Scientist: Which surface does the binder cover on the metallo-beta-lactamase domain-containing protein from Pseudomonadota?

Colleague: A mostly greasy one: a helix face, the loop after it, the edge of the next strand, and a glycine-containing loop beyond. The chain's first residues sit nearby, and a few charged and polar side chains dot the rim. How well any change binds is a computed judgment, drawn from a structure prediction model's view of the interface; nothing here is measured.

Scientist: These are the two chains, the binder being a 75-residue minibinder.

Target: MFRNRIPFVGQADSGRWIQALDVLLKFDATTIVPGHGPLSGEARKDMQQTRDYLVYLRATMGEAARNLEPFEEAYQAADWSRFEKLPLFRVANRMNAYNTYLLMEHESK

Starting binder: SIFKDLKRVDLTIDEIKKYKVPIIYPESPNNAVLLVRDGNEYKFYYIDLETQKFYNFSESDREKLLKRIEKYLFQ

Backbone model:
Amino acid sequence: MFRNRIPFVGQADSGRWIQALDVLLKFDATTIVPGHGPLSGEARKDMQQTRDYLVYLRATMGEAARNLEPFEEAYQAADWSRFEKLPLFRVANRMNAYNTYLLMEHESK
Amino acid sequence: SIFKDLKRVDLTIDEIKKYKVPIIYPESPNNAVLLVRDGNEYKFYYIDLETQKFYNFSESDREKLLKRIEKYLFQ
């Protein structure tokens, strides 16, 4: 959650995850006690980056699902340039996008 | 989660935001504990991040939390 890398979204409800990040980002905290290292500005930046990534997954894959566009076409058409330099992008992004496509397909009904 | 038997507290996000929150402890993706300074005292509040509701928790659970975070309290 608080790392400068592509998370594994898996089958998690990314809408719930975004909501949790939004709540945490509202507080004027001196310290966020992480699962790793000391904190402060870097932790907030990493939370914001994770939130932005989840939002992008839902926006792009959700639009495709609502328009009945096949996943593979949507995935190849999407612009990943903002995130592709982050660690773990190559191993995680396609699966994250696919699971988000399925999630958004269910939510559209 | 190490917290059980939480007791609901009638607080809102806006009320807590008015105070300095020295420490946020995100216990899991679904909940966190906020250490809030109120004058000369510190108070602990558990927040359910899904419902945005706040809770108090027992003295024993506070002691367990302090042991987990004490290295972060003194820089």

Scientist: That start is the first baseline. The first variant pairs P29T with L49D, both in binder loops. Pro29 makes only slight contact with the target's Arg16 and Ala20, while Leu49 sits against Ala20, Val23 and Leu24. What happens?

Colleague: It ranks worse, so the baseline stays. The model finds no clear placement for either new side chain. Asp49 probably hurts by bringing a charge to a greasy patch, but the pair doesn't isolate it from Thr29.

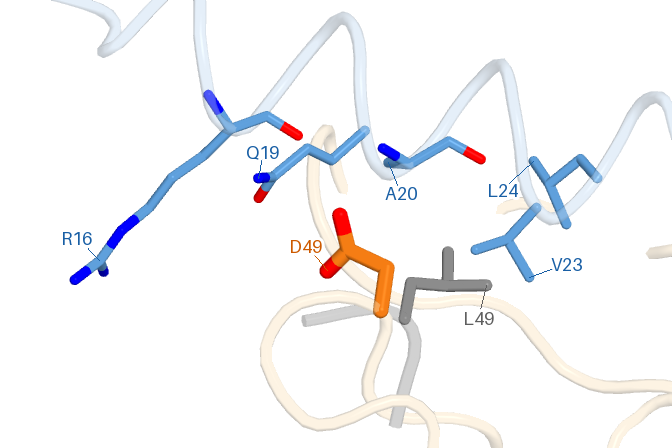
Close-up of L49D, with the old side chain in gray, the new one in orange and target residues, including Ala20, Val23 and Leu24, in blue. These views use one predicted model apiece and draw its polar contacts as dashes; the description keeps to bonds found in a majority of the models.

Scientist: Next is A32E, in the binder's third strand. Ala32 is small and just grazes the target's Leu24. Does glutamate work there?

Colleague: No, it is computed to be strongly unfavorable, and the baseline is kept. Glu32 has no dependable position in the prediction. A likely reason is that a larger, charged side chain suits the neighborhood of Leu24 poorly.

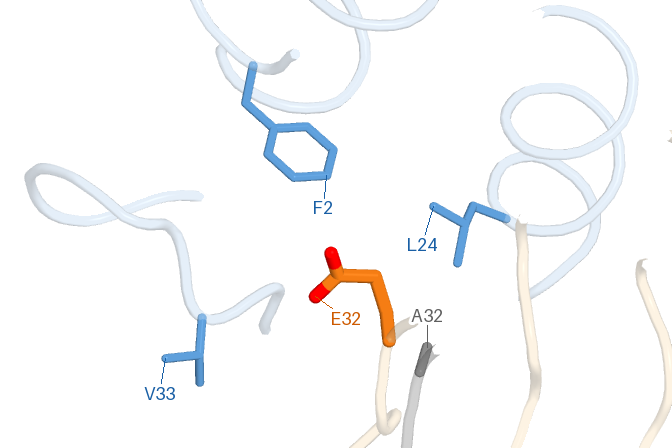
Close-up of A32E, laid onto the earlier design's pose, with target residues Phe2, Leu24 and Val33.

Scientist: Now L49I together with I69G. Leu49 has the same three greasy neighbors as before, and Ile69, in the second helix, rests on the target's Val33. How does this pair do?

Colleague: Predicted binding is essentially unchanged, so neither mutation is carried forward. Ile49 keeps contact with Ala20, Val23 and Leu24, as one greasy side chain replacing another might. Gly69 has no lasting contact with the target, which suggests that Ile69 adds little, though the two changes could be offsetting each other.

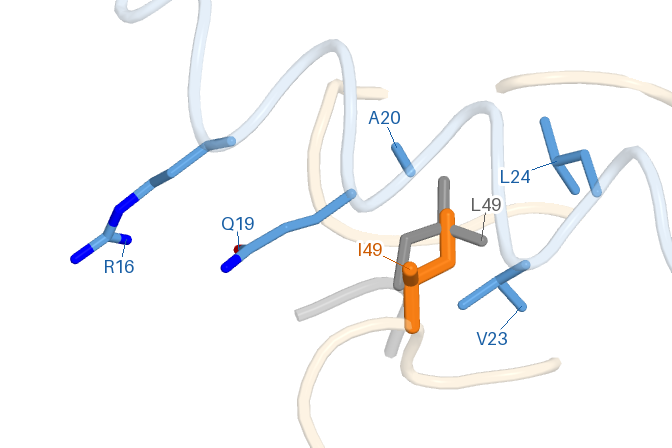
Close-up of L49I, with target residues including Ala20, Val23 and Leu24.

Scientist: The next variant joins K20H and Q52Y. Lys20, in a loop, forms a salt bridge with the target's Asp28. Gln52, in the fifth strand, lies against Val23. Is the exchange worthwhile?

Colleague: The variant is less likely to bind, by the model, and the baseline holds. Neither His20 nor Tyr52 is placed with confidence. Histidine carries a positive charge less reliably than lysine, so a weaker pairing with Asp28 may contribute, but Tyr52 could equally be at fault.

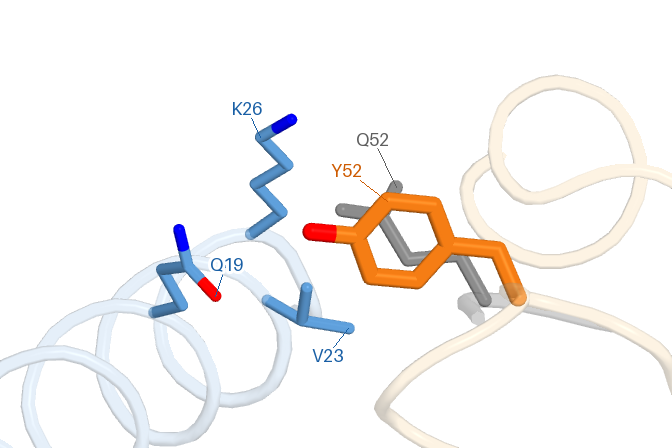
Close-up of Q52Y, with target residues Gln19, Val23 and Lys26.

Scientist: Then K17W with I69K. Lys17, in the first helix, lightly touches the target's Lys26 and Phe27, and Ile69 still covers Val33. What does the model say?

Colleague: It ranks far worse, and both mutations are dropped. Neither new side chain settles convincingly. Lys69 would put a charge near greasy Val33, which may be part of the problem, but nothing separates its effect from that of Trp17.

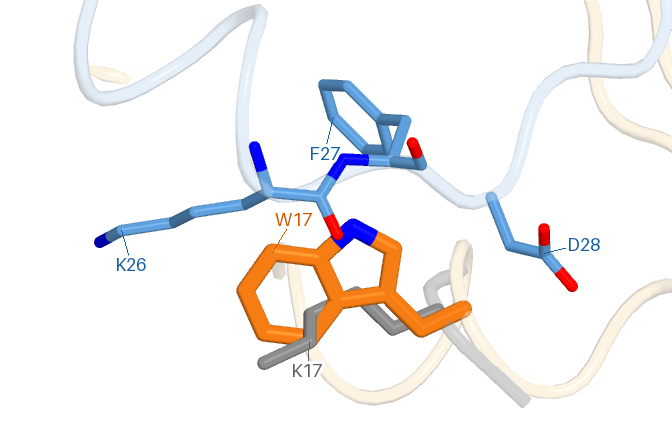
Close-up of K17W, laid onto the earlier design's pose, with target residues Lys26, Phe27 and Asp28.

Scientist: Here is Q52W by itself, with Gln52 again starting out against Val23. Does a large aromatic ring help?

Colleague: Predicted binding is reduced, so Gln52 remains. The model can't place Trp52 reliably. The ring may simply be too bulky for this spot, which would also fit the earlier result with tyrosine.

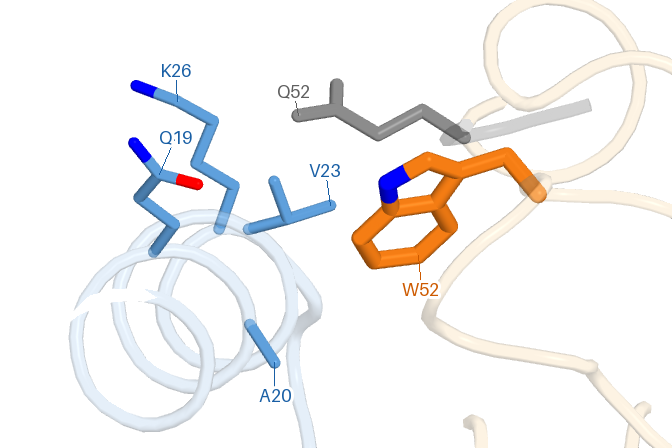
Close-up of Q52W, with target residues Gln19, Ala20, Val23 and Lys26.

Scientist: Moving to the fourth strand, I47K replaces Ile47, which presses against the target's Phe27. Can lysine take over?

Colleague: The variant ranks much lower than the baseline, which doesn't change. Lys47 gets no trustworthy position. Losing a greasy partner for Phe27 and gaining a charge is the probable cause.

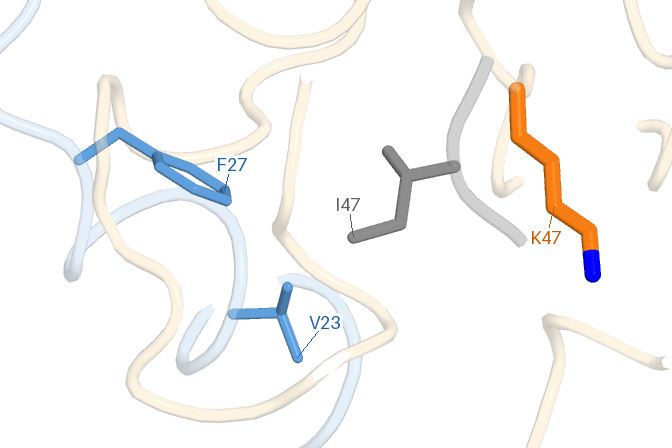
Close-up of I47K, laid onto the earlier design's pose, with target residues Val23 and Phe27.

Scientist: What about I47S, at that same contact with Phe27? Serine is uncharged.

Colleague: This too is computed to be highly unfavorable, and Ile47 stays. Ser47 is no better placed than lysine was. Since serine brings no charge, the shared loss of greasy bulk beside Phe27 looks like the simpler explanation.

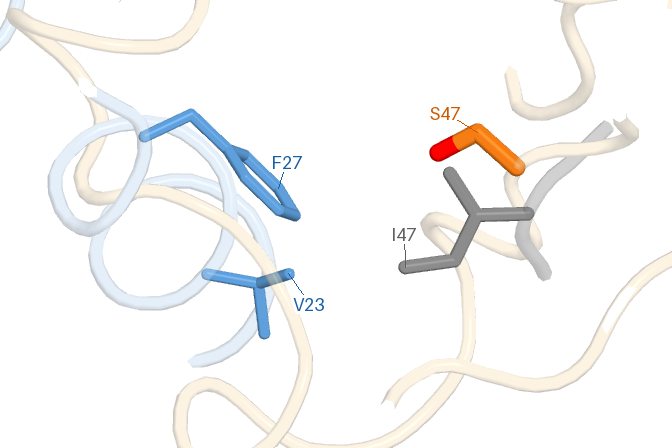
Close-up of I47S, laid onto the earlier design's pose, with target residues Val23 and Phe27.

Scientist: Back to the loop with L49G, which removes the side chain that covers Ala20, Val23 and Leu24. Is that side chain needed?

Colleague: It seems so: the variant ranks worse, and the baseline keeps Leu49. The model shows no firm arrangement around Gly49. Glycine has no side chain to cover the greasy patch, which probably explains the drop.

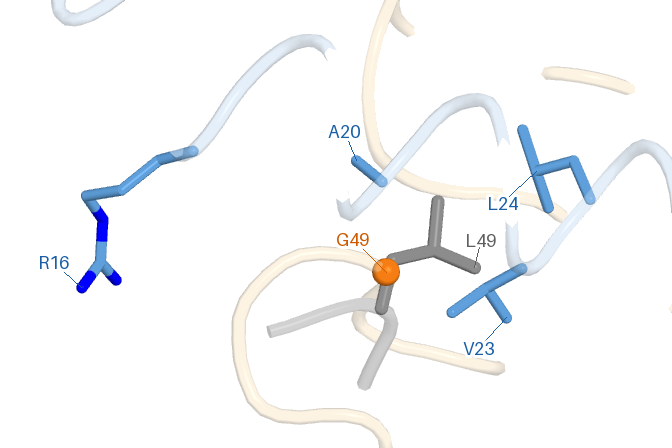
Close-up of L49G, with target residues Arg16, Ala20, Val23 and Leu24.

Scientist: Next, I13L is combined with L49E. Ile13, in the first helix, contacts the target's Lys26 and Phe27, and Leu49 has its usual three neighbors. How does the pair fare?

Colleague: By the model, it is far less likely to bind, and neither mutation is kept. Both new residues lack a clear position. Glu49 puts a charge against greasy residues, a plausible cause, though Leu13 hasn't been tested apart from it.

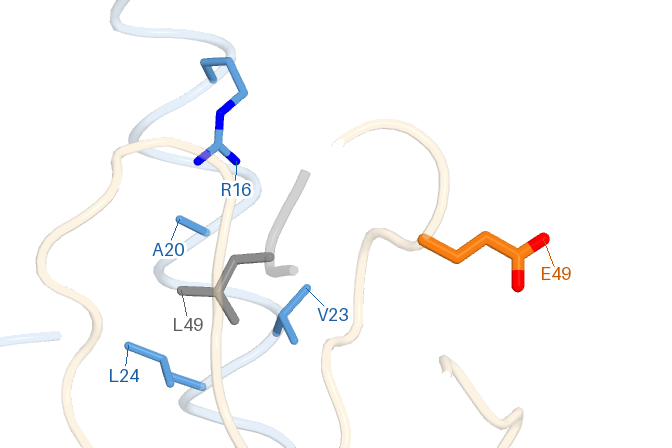
Close-up of L49E, laid onto the earlier design's pose, with target residues Arg16, Ala20, Val23 and Leu24.

Scientist: Now P29D with Y72R. Pro29 grazes Arg16 and Ala20, and Tyr72, in the second helix, leans on Val33. What does this one do?

Colleague: It ranks better, so Asp29 and Arg72 both enter the new baseline. Arg72 still covers Val33, reaches Gly35 and His36, and its side chain hydrogen-bonds to the backbone of Pro34 and Gly37. Asp29 only brushes Met1 and Ala20. The long, polar arginine probably helps through those new bonds, but the gain belongs to the pair.

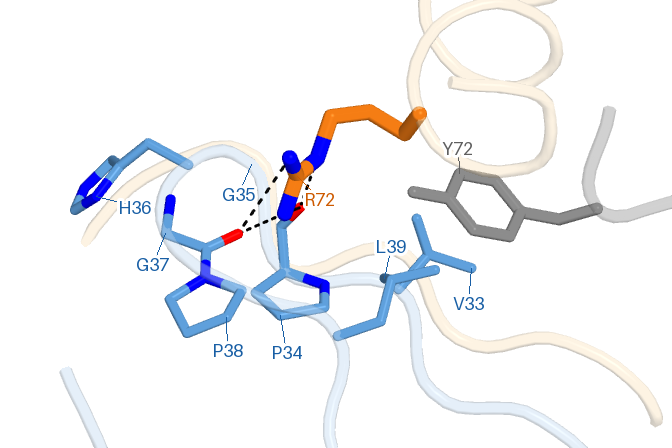
Close-up of Y72R, with the old binder laid onto the new pose and target residues from Val33 to Leu39.

Scientist: On that baseline, Y25W changes the second strand. Tyr25 touches the target's Val33, Pro34 and Gly35. Would a larger aromatic do as well?

Colleague: Predicted binding is greatly reduced, and Tyr25 is retained. Trp25 isn't placed with any certainty. Both residues are aromatic, so the added size is a possible culprit, though the contacts don't settle it.

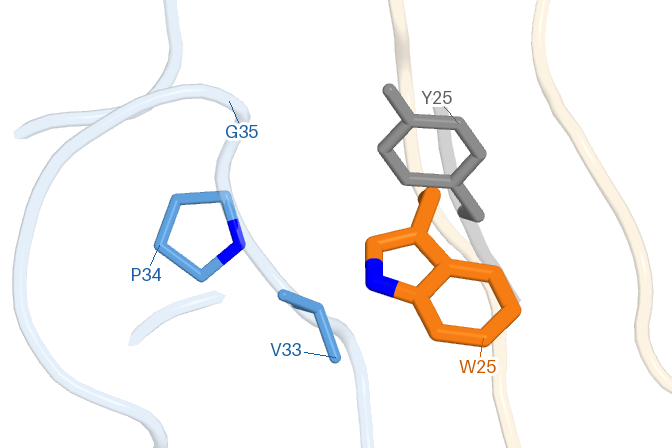
Close-up of Y25W, with target residues Val33, Pro34 and Gly35.

Scientist: Then L49F. Leu49 covers Ala20, Val23 and Leu24, and its backbone hydrogen-bonds to the target's Gln19. Does phenylalanine keep that?

Colleague: It does, and the variant ranks about level with the baseline, which is left as it is. Phe49 retains all of those contacts, while Tyr25 loses its touch on Gly35. Another greasy side chain seems able to serve here.

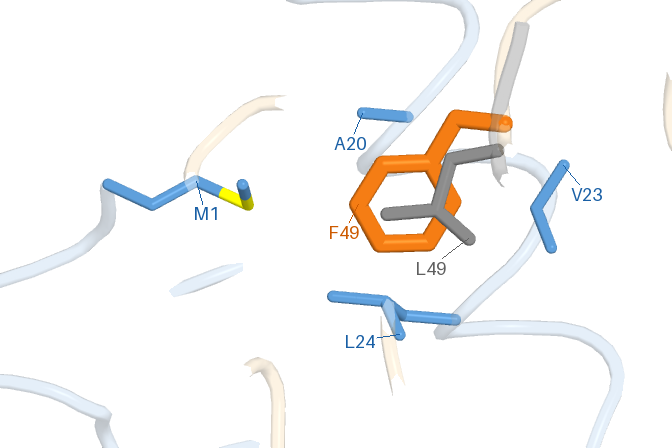
Close-up of L49F, with target residues Met1, Ala20, Val23 and Leu24.

Scientist: I16T is next, in the first helix, where Ile16 rests on Phe27. Is threonine enough?

Colleague: It is computed to be unfavorable, so Ile16 stays. Thr16 makes only a faint contact with Phe27. Ile47 and Phe54 now touch that ring, but Ile13 loses Val23, Lys17 loses Phe27 and Glu50 loses Arg16. The smaller, more polar side chain probably covers Phe27 less well.

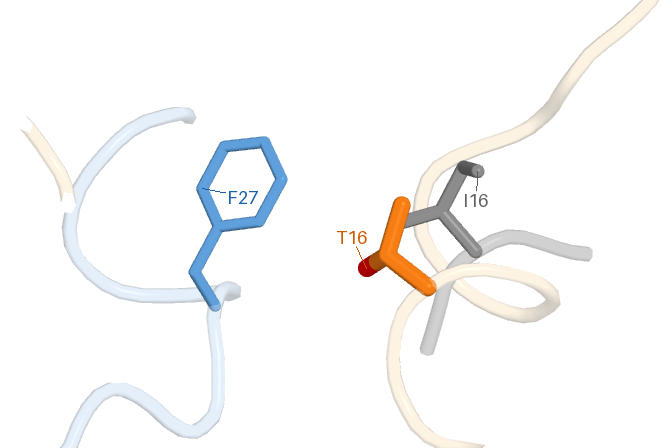
Close-up of I16T, with target residue Phe27.

Scientist: The following variant has I13V and R72Q. Ile13 touches Val23, Lys26 and Phe27. Arg72 covers Val33, Gly35 and His36 and bonds to the backbone of Pro34 and Gly37. What changes?

Colleague: The variant ranks worse than the baseline, which keeps both residues. Val13 holds only Phe27. Gln72 keeps Val33 and both backbone bonds but loses Gly35 and His36. New contacts from Leu73 to Leu39 and from Gln75 to the backbone of Gly37 don't make up for it. Both replacements are shorter, which may explain the lost reach, but their shares can't be told apart.

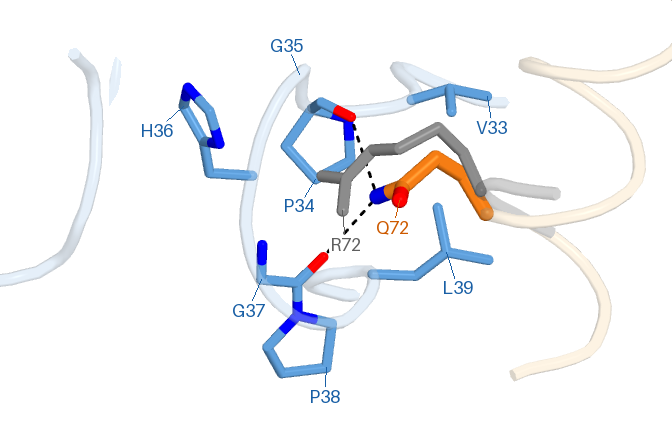
Close-up of R72Q, with target residues from Val33 to Leu39.

Scientist: L49S returns to the greasy patch of Ala20, Val23 and Leu24, with the backbone bond to Gln19 also in place beforehand. Can a small polar residue manage?

Colleague: Not according to the prediction, which puts it far below the baseline; Leu49 remains. Ser49 has no secure position. It is probably too small and polar to cover that patch.

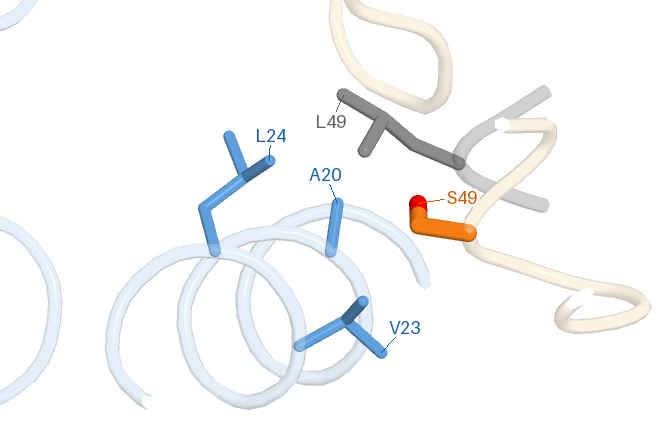
Close-up of L49S, with target residues Ala20, Val23 and Leu24.

Scientist: In the second strand, P26I replaces Pro26, which touches Leu24 and Ile32 and pairs with Gly35 backbone to backbone. What does isoleucine do?

Colleague: It ranks far better, and Ile26 joins the baseline. Ile26 keeps Leu24 and Ile32, adds Phe2, and pairs through its backbone with Val33 as well as Gly35. Arg72 also gains a hydrogen bond to the backbone of Gly35. As a single mutation, it earns the credit, probably through wider greasy contact and the added backbone pairing.

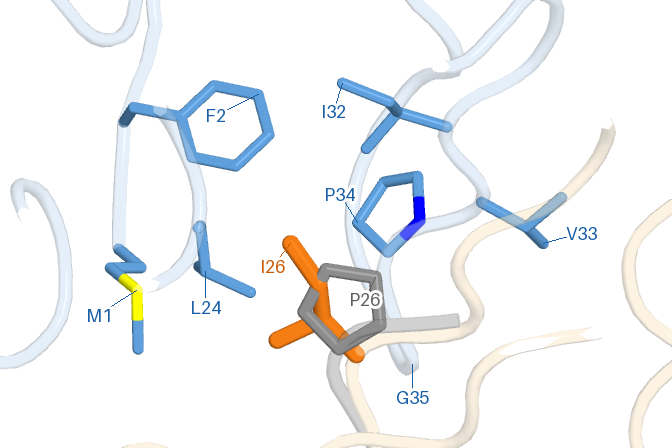
Close-up of P26I, with target residues including Phe2, Leu24, Ile32, Val33 and Gly35.

Scientist: Last, D29Y with E50Q, both in loops. Asp29 barely meets Met1 and Ala20. Glu50 has a salt bridge with Arg16, and its backbone bonds to Gln19. Is it worth disturbing that?

Colleague: The pair is computed to be favorable, so both mutations are carried forward. Tyr29 now lies against Arg16 and Trp17. Gln50 gives up the salt bridge, but its side chain hydrogen-bonds to the backbone of Arg16 and touches Arg16 and Gln19. Tyrosine's larger aromatic surface may be what helps, though the two aren't tested separately.

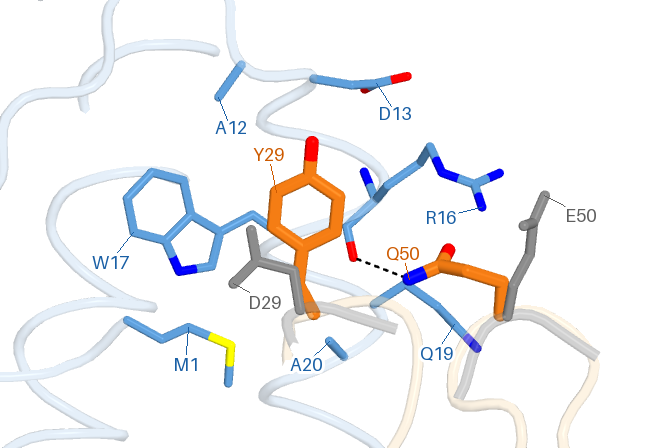
Close-up of E50Q and D29Y, with target residues including Arg16, Trp17 and Gln19.

Scientist: So which design is best overall?

Colleague: The one from that last variant. It carries P26I, P29Y, E50Q and Y72R relative to the start, and ranks far better than the start.

Final binder: SIFKDLKRVDLTIDEIKKYKVPIIYIESYNNAVLLVRDGNEYKFYYIDLQTQKFYNFSESDREKLLKRIEKRLFQ

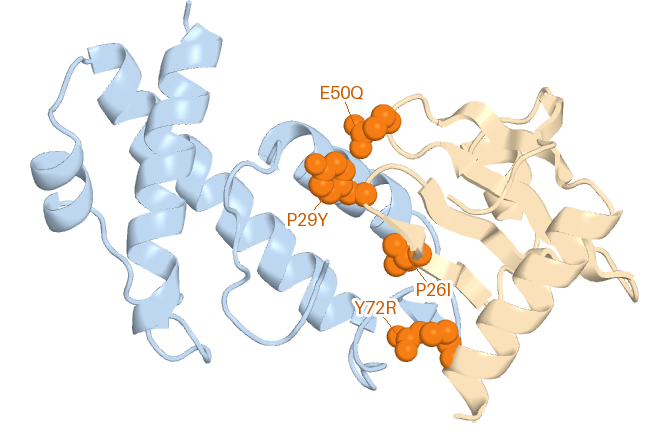
The whole final complex, with the target in pale blue, the binder in pale orange and the side chains that differ from the start as orange spheres.

Scientist: What does this target want from a binder, then?

Colleague: The predictions favor greasy side chains at the core. Position 49 accepts leucine or phenylalanine, and apparently isoleucine, over Ala20, Val23 and Leu24; every small, polar or charged replacement there ranks lower, though aspartate and glutamate came with partners. Isoleucine is favored at 16 and 47, facing Phe27, and at 26, where it spans Phe2, Leu24 and Ile32. Ile13 looks useful too, but was only changed alongside other residues.

At the edges, the needs are more specific. Tyrosine is preferred to tryptophan at 25, and glutamine to tryptophan at 52. Arginine at 72 appears to suit the backbone around Pro34 to Gly37, and tyrosine at 29 with glutamine at 50 seems to suit Arg16 and its neighbors, though each of those gains came from a pair. Lys20 may matter for Asp28, which is also unproven alone.

What to avoid is charge near the greasy center, as at 32 and 47, and extra aromatic bulk at 25 or 52. Ile69 looks dispensable, with some doubt. Whether the final design really binds is still unknown.